Recognition of a tail assembly chaperone by a nanobody

The site considered here, on the Marthavirus tail assembly chaperone or possibly one domain of it, mixes leucine, isoleucine and methionine with charged side chains along largely helical segments. The chemical problem is to cover the nonpolar surface without stripping water from charges that then find no partner. All structures and outcomes described here are computed, and none comes from an experiment.

Target sequence: MADYPEHEKLDEPGPEAVTRFIEWLQDNDMMVARIDTSAPNGLVPGPNPSELIIKHFDVDKQKLEAERVAMLEALRKLDTKGPMTE

Starting nanobody: QVQLVESGGGVVQPGRSLRLSCAASGSLLSFAILGWYRQAPGKQRELVASIFTLILDWNYADSVKGRFTISRDNSKNTMYLQMNSLKPEDTAVYYCYAIPRRHLRLRPPEKNNYWGQGTQVTVSS

The predicted pose of the binder on its target:
Amino acid sequence: MADYPEHEKLDEPGPEAVTRFIEWLQDNDMMVARIDTSAPNGLVPGPNPSELIIKHFDVDKQKLEAERVAMLEALRKLDTKGPMTE
Amino acid sequence: QVQLVESGGGVVQPGRSLRLSCAASGSLLSFAILGWYRQAPGKQRELVASIFTLILDWNYADSVKGRFTISRDNSKNTMYLQMNSLKPEDTAVYYCYAIPRRHLRLRPPEKNNYWGQGTQVTVSS
Repeated sequence: MADYPEHEKLDEPGPEAVTRFIEWLQDNDMMVARIDTSAPNGLVPGPNPSELIIKHFDVDKQKLEAERVAMLEALRKLDTKGPMTE
Repeated sequence: QVQLVESGGGVVQPGRSLRLSCAASGSLLSFAILGWYRQAPGKQRELVASIFTLILDWNYADSVKGRFTISRDNSKNTMYLQMNSLKPEDTAVYYCYAIPRRHLRLRPPEKNNYWGQGTQVTVSS
């Protein structure tokens, strides 16, 4: 029954559409910015898109990071066996 | 089943650059994690760079930060590793890897579908 529930929140049609739209913005040389009247141009770069996605979809950032560490550790265990060439 | 094929390796002098490609036979959007491993002779395989696709986040090994850049082109189902300022210690076989979204449920991976066959990078005078 072990799973990655925080990543699973993001593997849904709604979050997927948002992630694809943000990626589309990046592919078209656009970015998310924050309005900041103290900045020379009235704008500063917004937060990292991953942080916006995490916050918007109510993902627990600490638990998500623990899941990412677990995924990378599982990959490192495969590392000790090498790729299957059979 | 998705196949992964690396290309772009070769022999280069220190300080030069190479760009590795990883072509997938299916959609890169079907994966939760995409990335690159490398294995030098007599050493364990090292994670080099990863993309966590569901949140558009990138991760790099400390030994390559600032020199290597991972990227992808979803329309071509191809991922890339731009390797700048190459050093002799970067000499290794480089493998691309992919972890399906279905592994979010901790199913055992299909081993051949998660790794390419590798491309050799040799950095020497």

Positions run sequentially along each chain, without antibody-specific numbering. At the outset, the binder's CDR2 loop lays L54 and I55 against target L10, and L56 against target I22. Its CDR3 reaches target D11 and L75, while framework residues touch target L72 and L75. Each candidate is made from, and compared with, the best design so far, called the template.

1. The first candidate changes L to H at position 54, L to P at position 56 and L to Y at position 106. It ranks far worse. In the template, these leucines rest on target H7 and L10, on T19, I22 and E23, and on D3, respectively. The candidate has no reliable placement, so lost nonpolar packing and a proline-constrained CDR2 are only possible explanations.

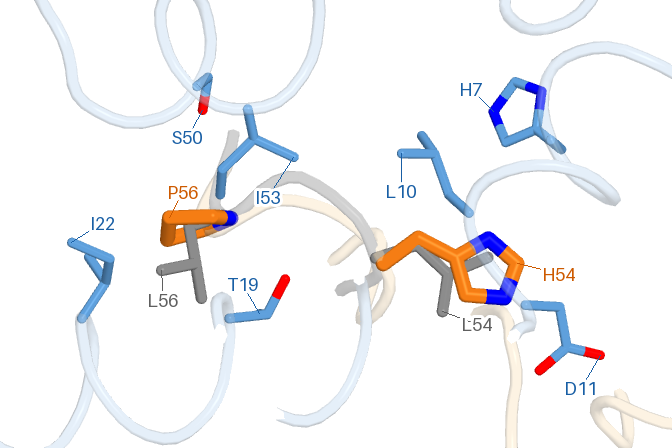
L to H at position 54 and L to P at position 56 near target H7, L10 and I22, with old side chains gray, new ones orange and target residues blue. Only one of the repeated predictions is pictured each time, with dashes for its possible hydrogen bonds; the text goes by what most predictions agree on, which may be fewer bonds.

2. With L to R at position 29 and E to P at position 110, predicted affinity holds steady. Binder R29 keeps the leucine's contact with target R20 and adds a salt bridge to target E23, but repulsion from R20 may offset that attraction. Position 110 has no lasting contact in either form.

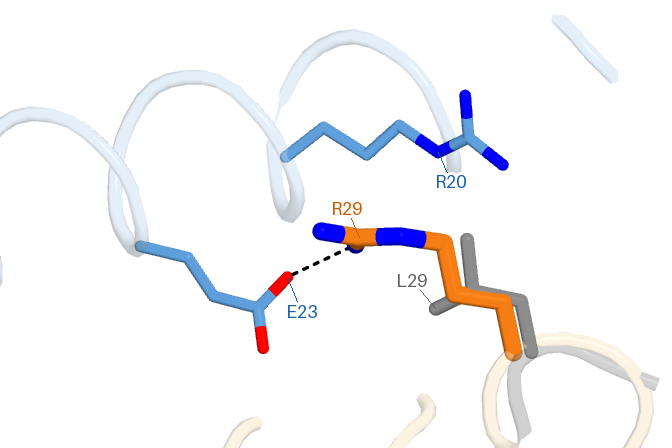
L to R at position 29, with target R20 and E23.

3. Changing Y to S at position 97, R to M at position 105 and K to M at position 111 leaves the ranking essentially unchanged. In a shifted pose, the small serine nearly loses target L75, while binder M111 arrives on target L75 and L78, perhaps compensating. Position 105 gives up only faint contacts.

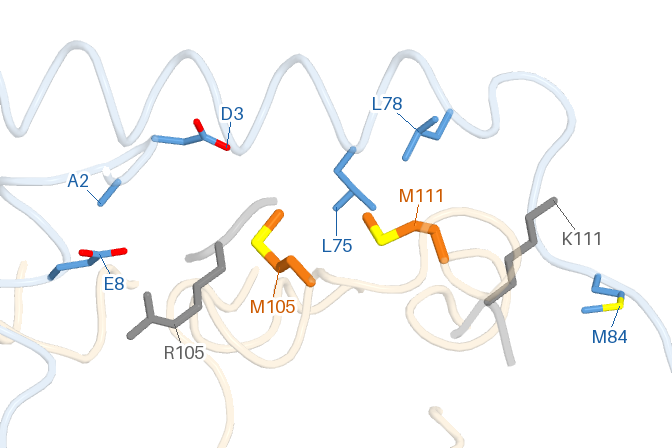
K to M at position 111 and R to M at position 105, with target D3, E8, L75 and L78.

4. This candidate carries I to G at position 55, D to Y at position 57 and I to P at position 99. Predicted affinity falls sharply. The edits remove side chains that touch target L10, form a salt bridge with target R68 and cover target L75, respectively. No dependable pose emerges, and the loss cannot be apportioned.

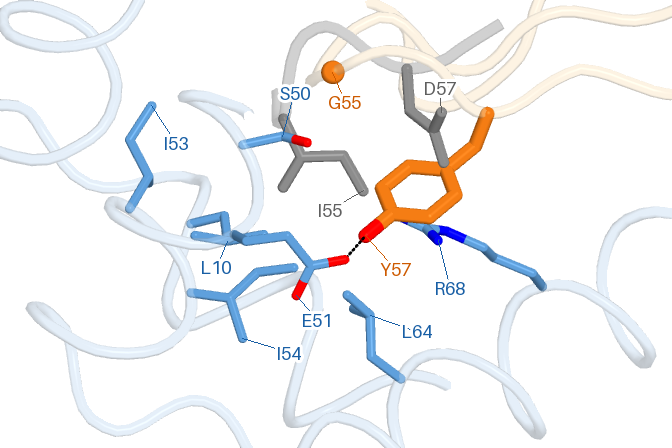
D to Y at position 57 and I to G at position 55, with target L10, L64 and R68.

5. The edits P to I at position 108 and N to G at position 113 give about the same rank. Neither position holds the target before or after. Elsewhere, binder I33 and F52 gain packing on target L75 as some polar contacts lapse, apparently an even exchange.

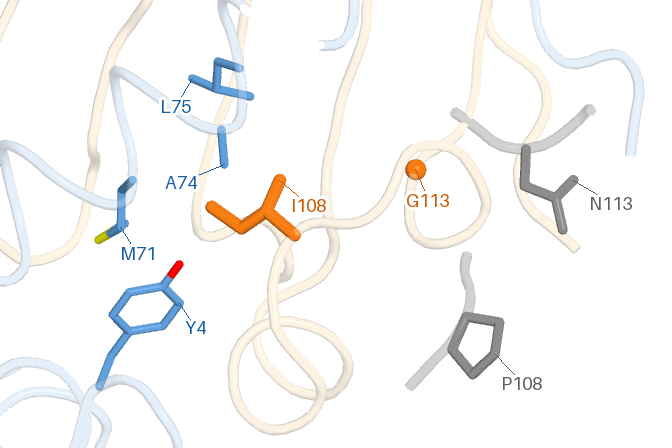
P to I at position 108 and N to G at position 113 near target M71 and L75, with the old binder overlaid on the new pose.

6. Combining L to T at position 29, D to G at position 57 and Y to W at position 97, the candidate ranks worse. Although the pose moves, threonine still meets target R20 and tryptophan still covers target L75. Glycine, however, cannot supply the charge that paired with target R68, a plausible cause that is not isolated here.

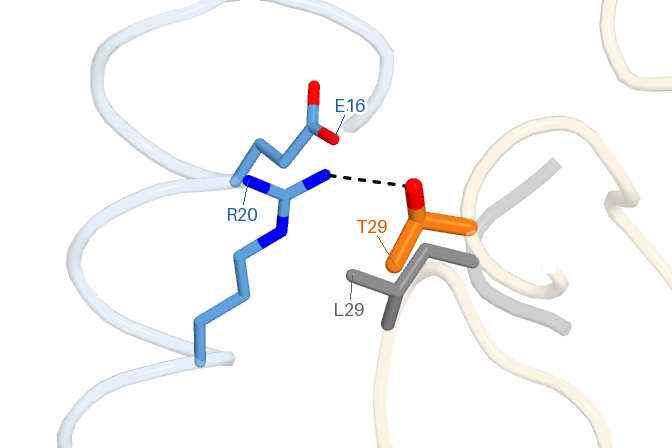
L to T at position 29, with target E16 and R20.

7. After L to T at position 106 and E to P at position 110, predicted affinity is little altered. The pose shifts, position 106 lets go of target D3, and position 110 stays out of contact. A leucine against a charged aspartate probably offers little to lose.

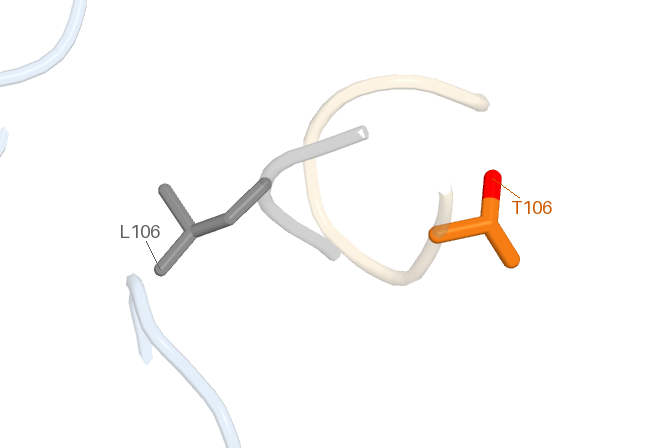
L to T at position 106, with the old binder overlaid on the new pose and no target residue near enough to draw.

8. With L to F at position 54 and I to V at position 55, predicted affinity falls. The phenylalanine retains target H7 and L10 and also touches D11. The shorter valine leaves target L10 for the polar S50. Poorer nonpolar coverage may be responsible, though the ring could also fit less well.

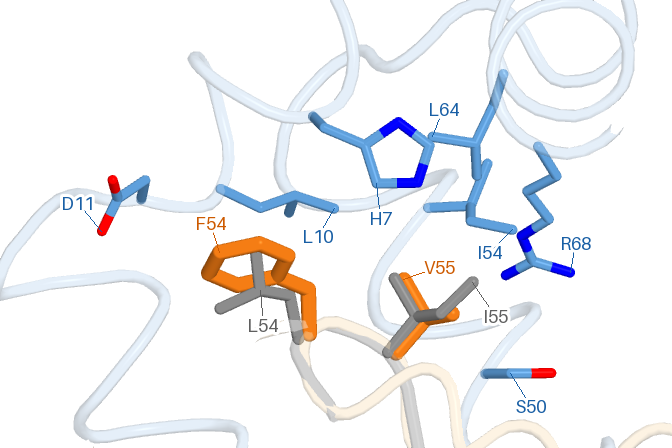
L to F at position 54 and I to V at position 55, with target H7, L10, D11 and S50.

9. Here the edits are F to I at position 52, I to R at position 55 and N to S at position 59. The candidate ranks much worse. Binder I52 keeps target R68 but loses target L72, and S59 only grazes R68. Binder R55 leaves target L10 for H7, L64 and a backbone hydrogen bond with S50, bringing its charge close to R68. Repulsion in partly nonpolar surroundings is a likely cost.

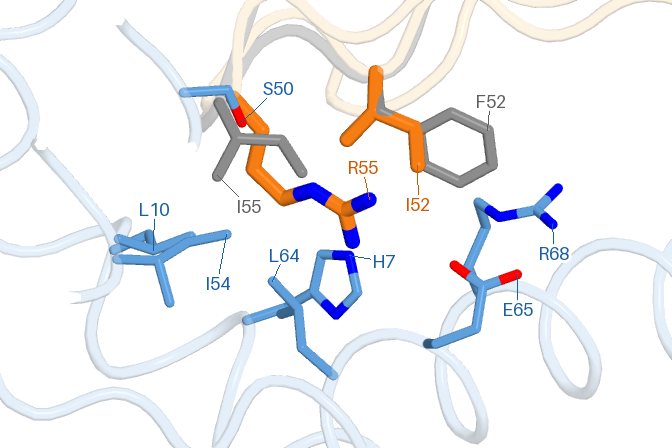
I to R at position 55 and F to I at position 52, with target H7, S50, L64 and R68.

10. Substituting L to F at position 106 and N to P at position 112 makes no appreciable difference to the ranking. The contact with target D3 again disappears, and the previously unengaged position 112 merely brushes target L78. Both positions seem peripheral in this template.

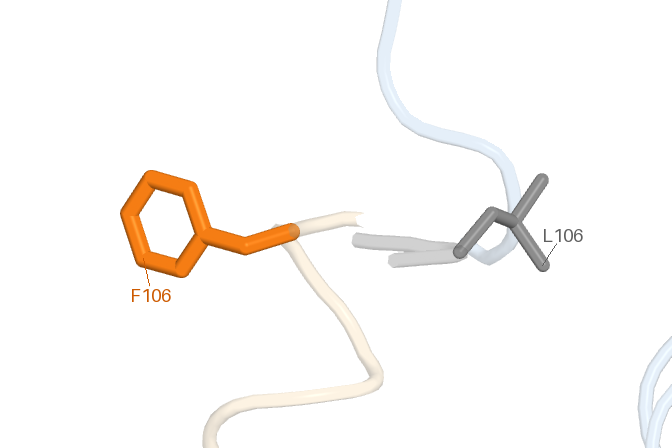
L to F at position 106, with the old binder overlaid on the new pose and no target residue near enough to draw.

11. For I to M at position 55 with I to G at position 99, predicted affinity stays level. In a shifted pose, the flexible methionine keeps target L10, extends to I54 and L64, and makes a backbone hydrogen bond with S50. Glycine abandons target L75, which binder I33 and F52 now cover. These gains and losses may cancel.

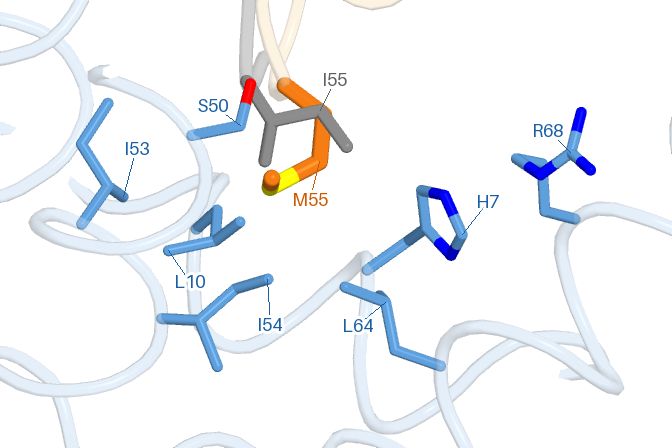
I to M at position 55, with target L10, S50, I54 and L64.

12. The pairing of I to V at position 33 and I to P at position 55 ranks worse. Valine scarcely reaches target M71, on which the isoleucine rested. Proline trades target L10 for S50, I53, I54 and a backbone hydrogen bond with R68. The pose moves and binder R45 loses its salt bridge to target D79, so the cost may extend beyond the edited positions.

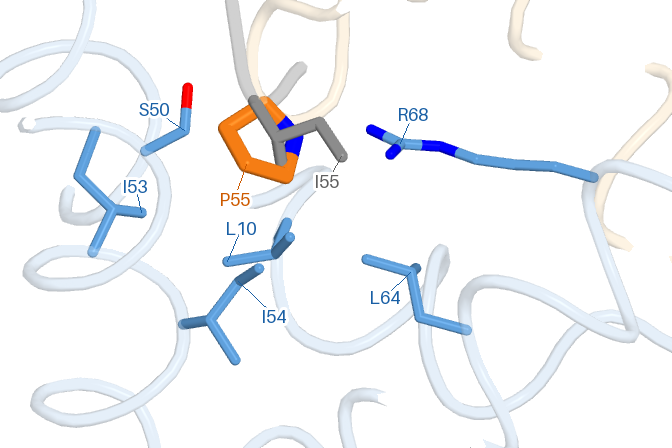
I to P at position 55, with target L10, S50, I53, I54 and R68.

13. With F to D at position 52 and R to N at position 105, predicted affinity rises, and this candidate becomes the template. The aspartate gives up the ring's packing on target R68 and L72 and hydrogen-bonds to target H7. Binder N105 settles against target D3, which the arginine only skimmed. As the pose shifts, binder I55 gains target L64, L56 gains target I53, and Y37 hydrogen-bonds to the backbone of target L72. This reseating may explain the gain, but neither edit can be credited alone.

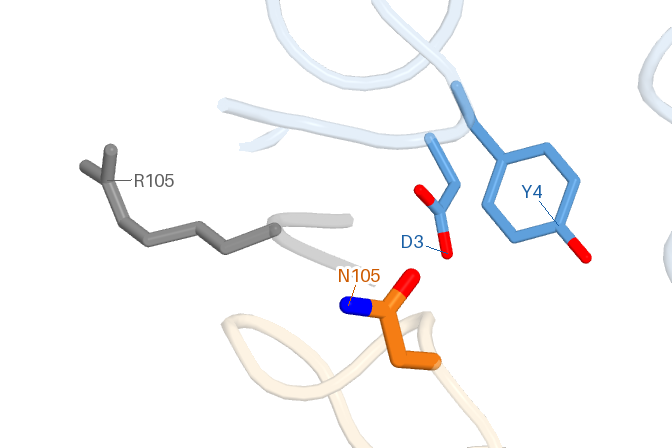
R to N at position 105 near target D3 and Y4, with the old binder overlaid on the new pose.

14. On the new template, I to F at position 55 and H to R at position 103 give a candidate that ranks worse. The ring spreads from target L64 to L10, S50, I53 and I54, while the arginine, like the histidine, hardly touches target D11. Binder L56 loses target I53, and R45 loses target D79. The bulkier side chain may gain contact at its neighbor's expense.

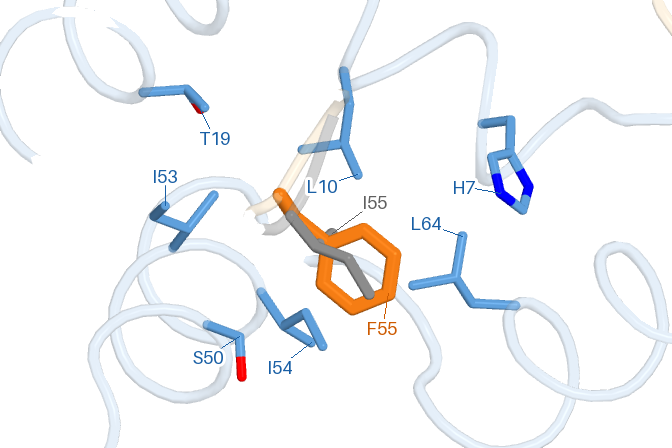
I to F at position 55, with target L10, I53, I54 and L64.

15. The candidate with L to R at position 29, I to N at position 33 and R to P at position 107 ranks better and replaces the template. Binder R29 lies more firmly on target R20 than the leucine did, despite their like charges. Position 33 exchanges a faint contact with target M71 for one with L72, and position 107 remains unengaged. Binder I55 gains target S50 and Y114 gains target L75, while the D52 hydrogen bond and R45 salt bridge lapse. Proline may steady CDR3, but the contacts give no clear explanation.

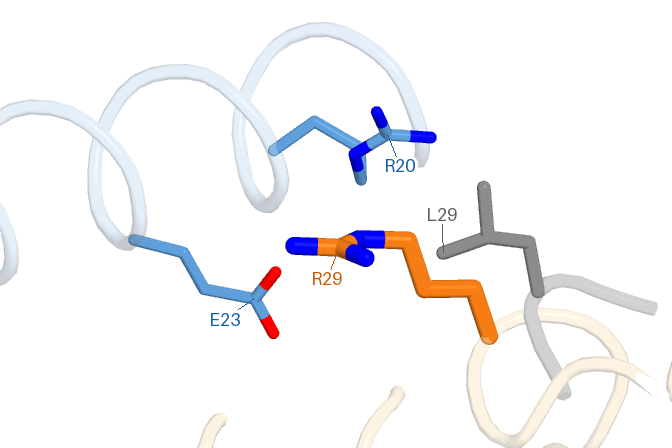
L to R at position 29, with target R20 and E23.

16. Introducing H to R at position 103, P to I at position 108 and E to P at position 110 makes predicted affinity fall steeply. Where histidine only brushed target D11, arginine forms salt bridges with D11 and E16. Positions 108 and 110 stay out of contact. However, the pose shifts and binder L104 loses target Y4, H7 and D11, suggesting that the new ion pairs do not repay the lost packing.

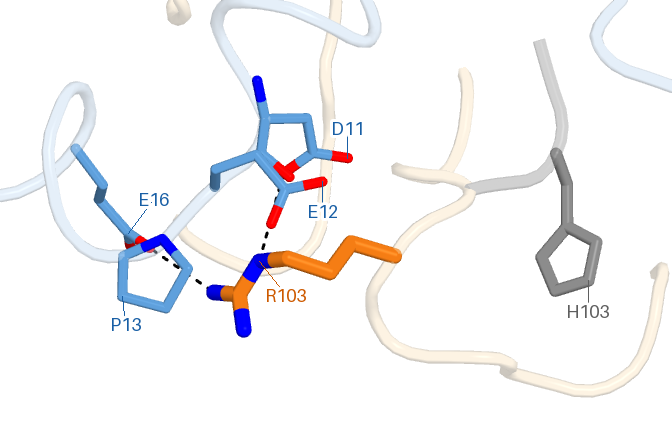
H to R at position 103 near target D11 and E16, with the old binder overlaid on the new pose.

17. With just H to R at position 103 and E to P at position 110, the candidate ranks worse than the template. Binder R103 again pairs with target D11 and E16, P110 has no steady contact, and L104 again leaves target Y4 and H7. The milder loss suggests that replacing P108 adds to the damage in this setting, although it is tolerated in candidate 5. Arginine at 103 recurs in losing candidates but is never tested alone.

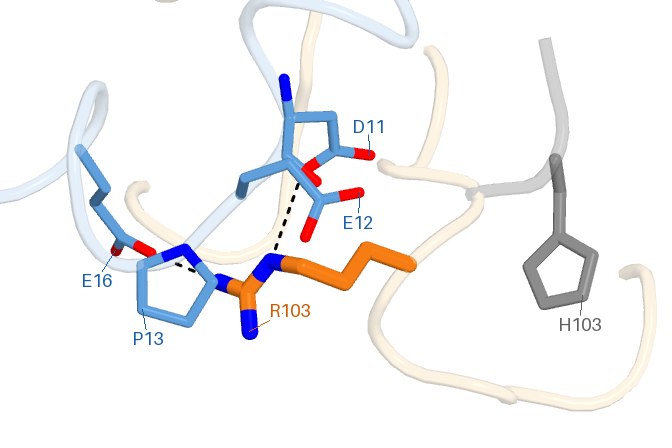
H to R at position 103 near target D11, E12 and E16, with the old binder overlaid on the new pose.

The best design overall is candidate 15, which carries R29, N33, D52, N105 and P107. It ranks far better than the start and has a confidently predicted interface.

Final nanobody: QVQLVESGGGVVQPGRSLRLSCAASGSLRSFANLGWYRQAPGKQRELVASIDTLILDWNYADSVKGRFTISRDNSKNTMYLQMNSLKPEDTAVYYCYAIPRRHLNLPPPEKNNYWGQGTQVTVSS

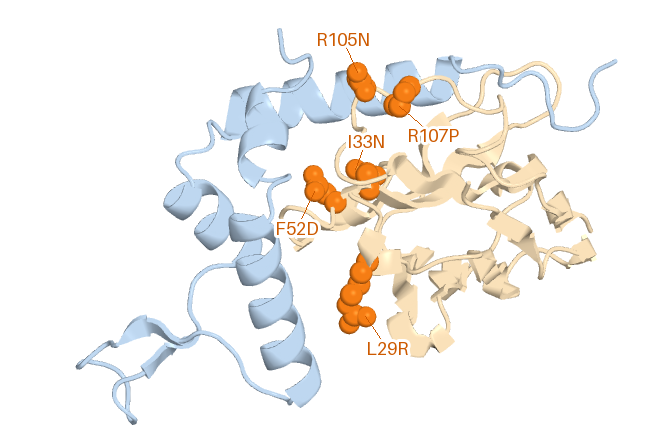
The final complex, with the target pale blue, the binder pale orange and side chains that differ from the start as orange spheres.

The predictions favor a binder that covers the target's nonpolar patches and pairs the charges beside them. In CDR2, medium-sized nonpolar side chains suit the site: binder L54 lies on target H7 and L10, I55 on target I54 and L64, and L56 on target I22 and I53. Binder L47, Y97, I99, L106, Y114 and W115 share the target stretch from M71 to T80, where individual contacts appear more replaceable. Binder L104 supplies nonpolar packing on target Y4, H7 and M71. Positive charge is placed at binder R101 and R102, facing the acidic patch of target D11 and E16, and at binder R72, facing target E23. Polar side chains are accommodated at binder positions 33, 52 and 105.

The predictions disfavor candidates that replace binder L54, L56 or D57, or put a small, charged, cyclic or aromatic residue at position 55, where only methionine appears without a loss. They also weigh against arginine at 103 and edits that dislodge L104. Because the edits come in groups, these preferences remain inferences.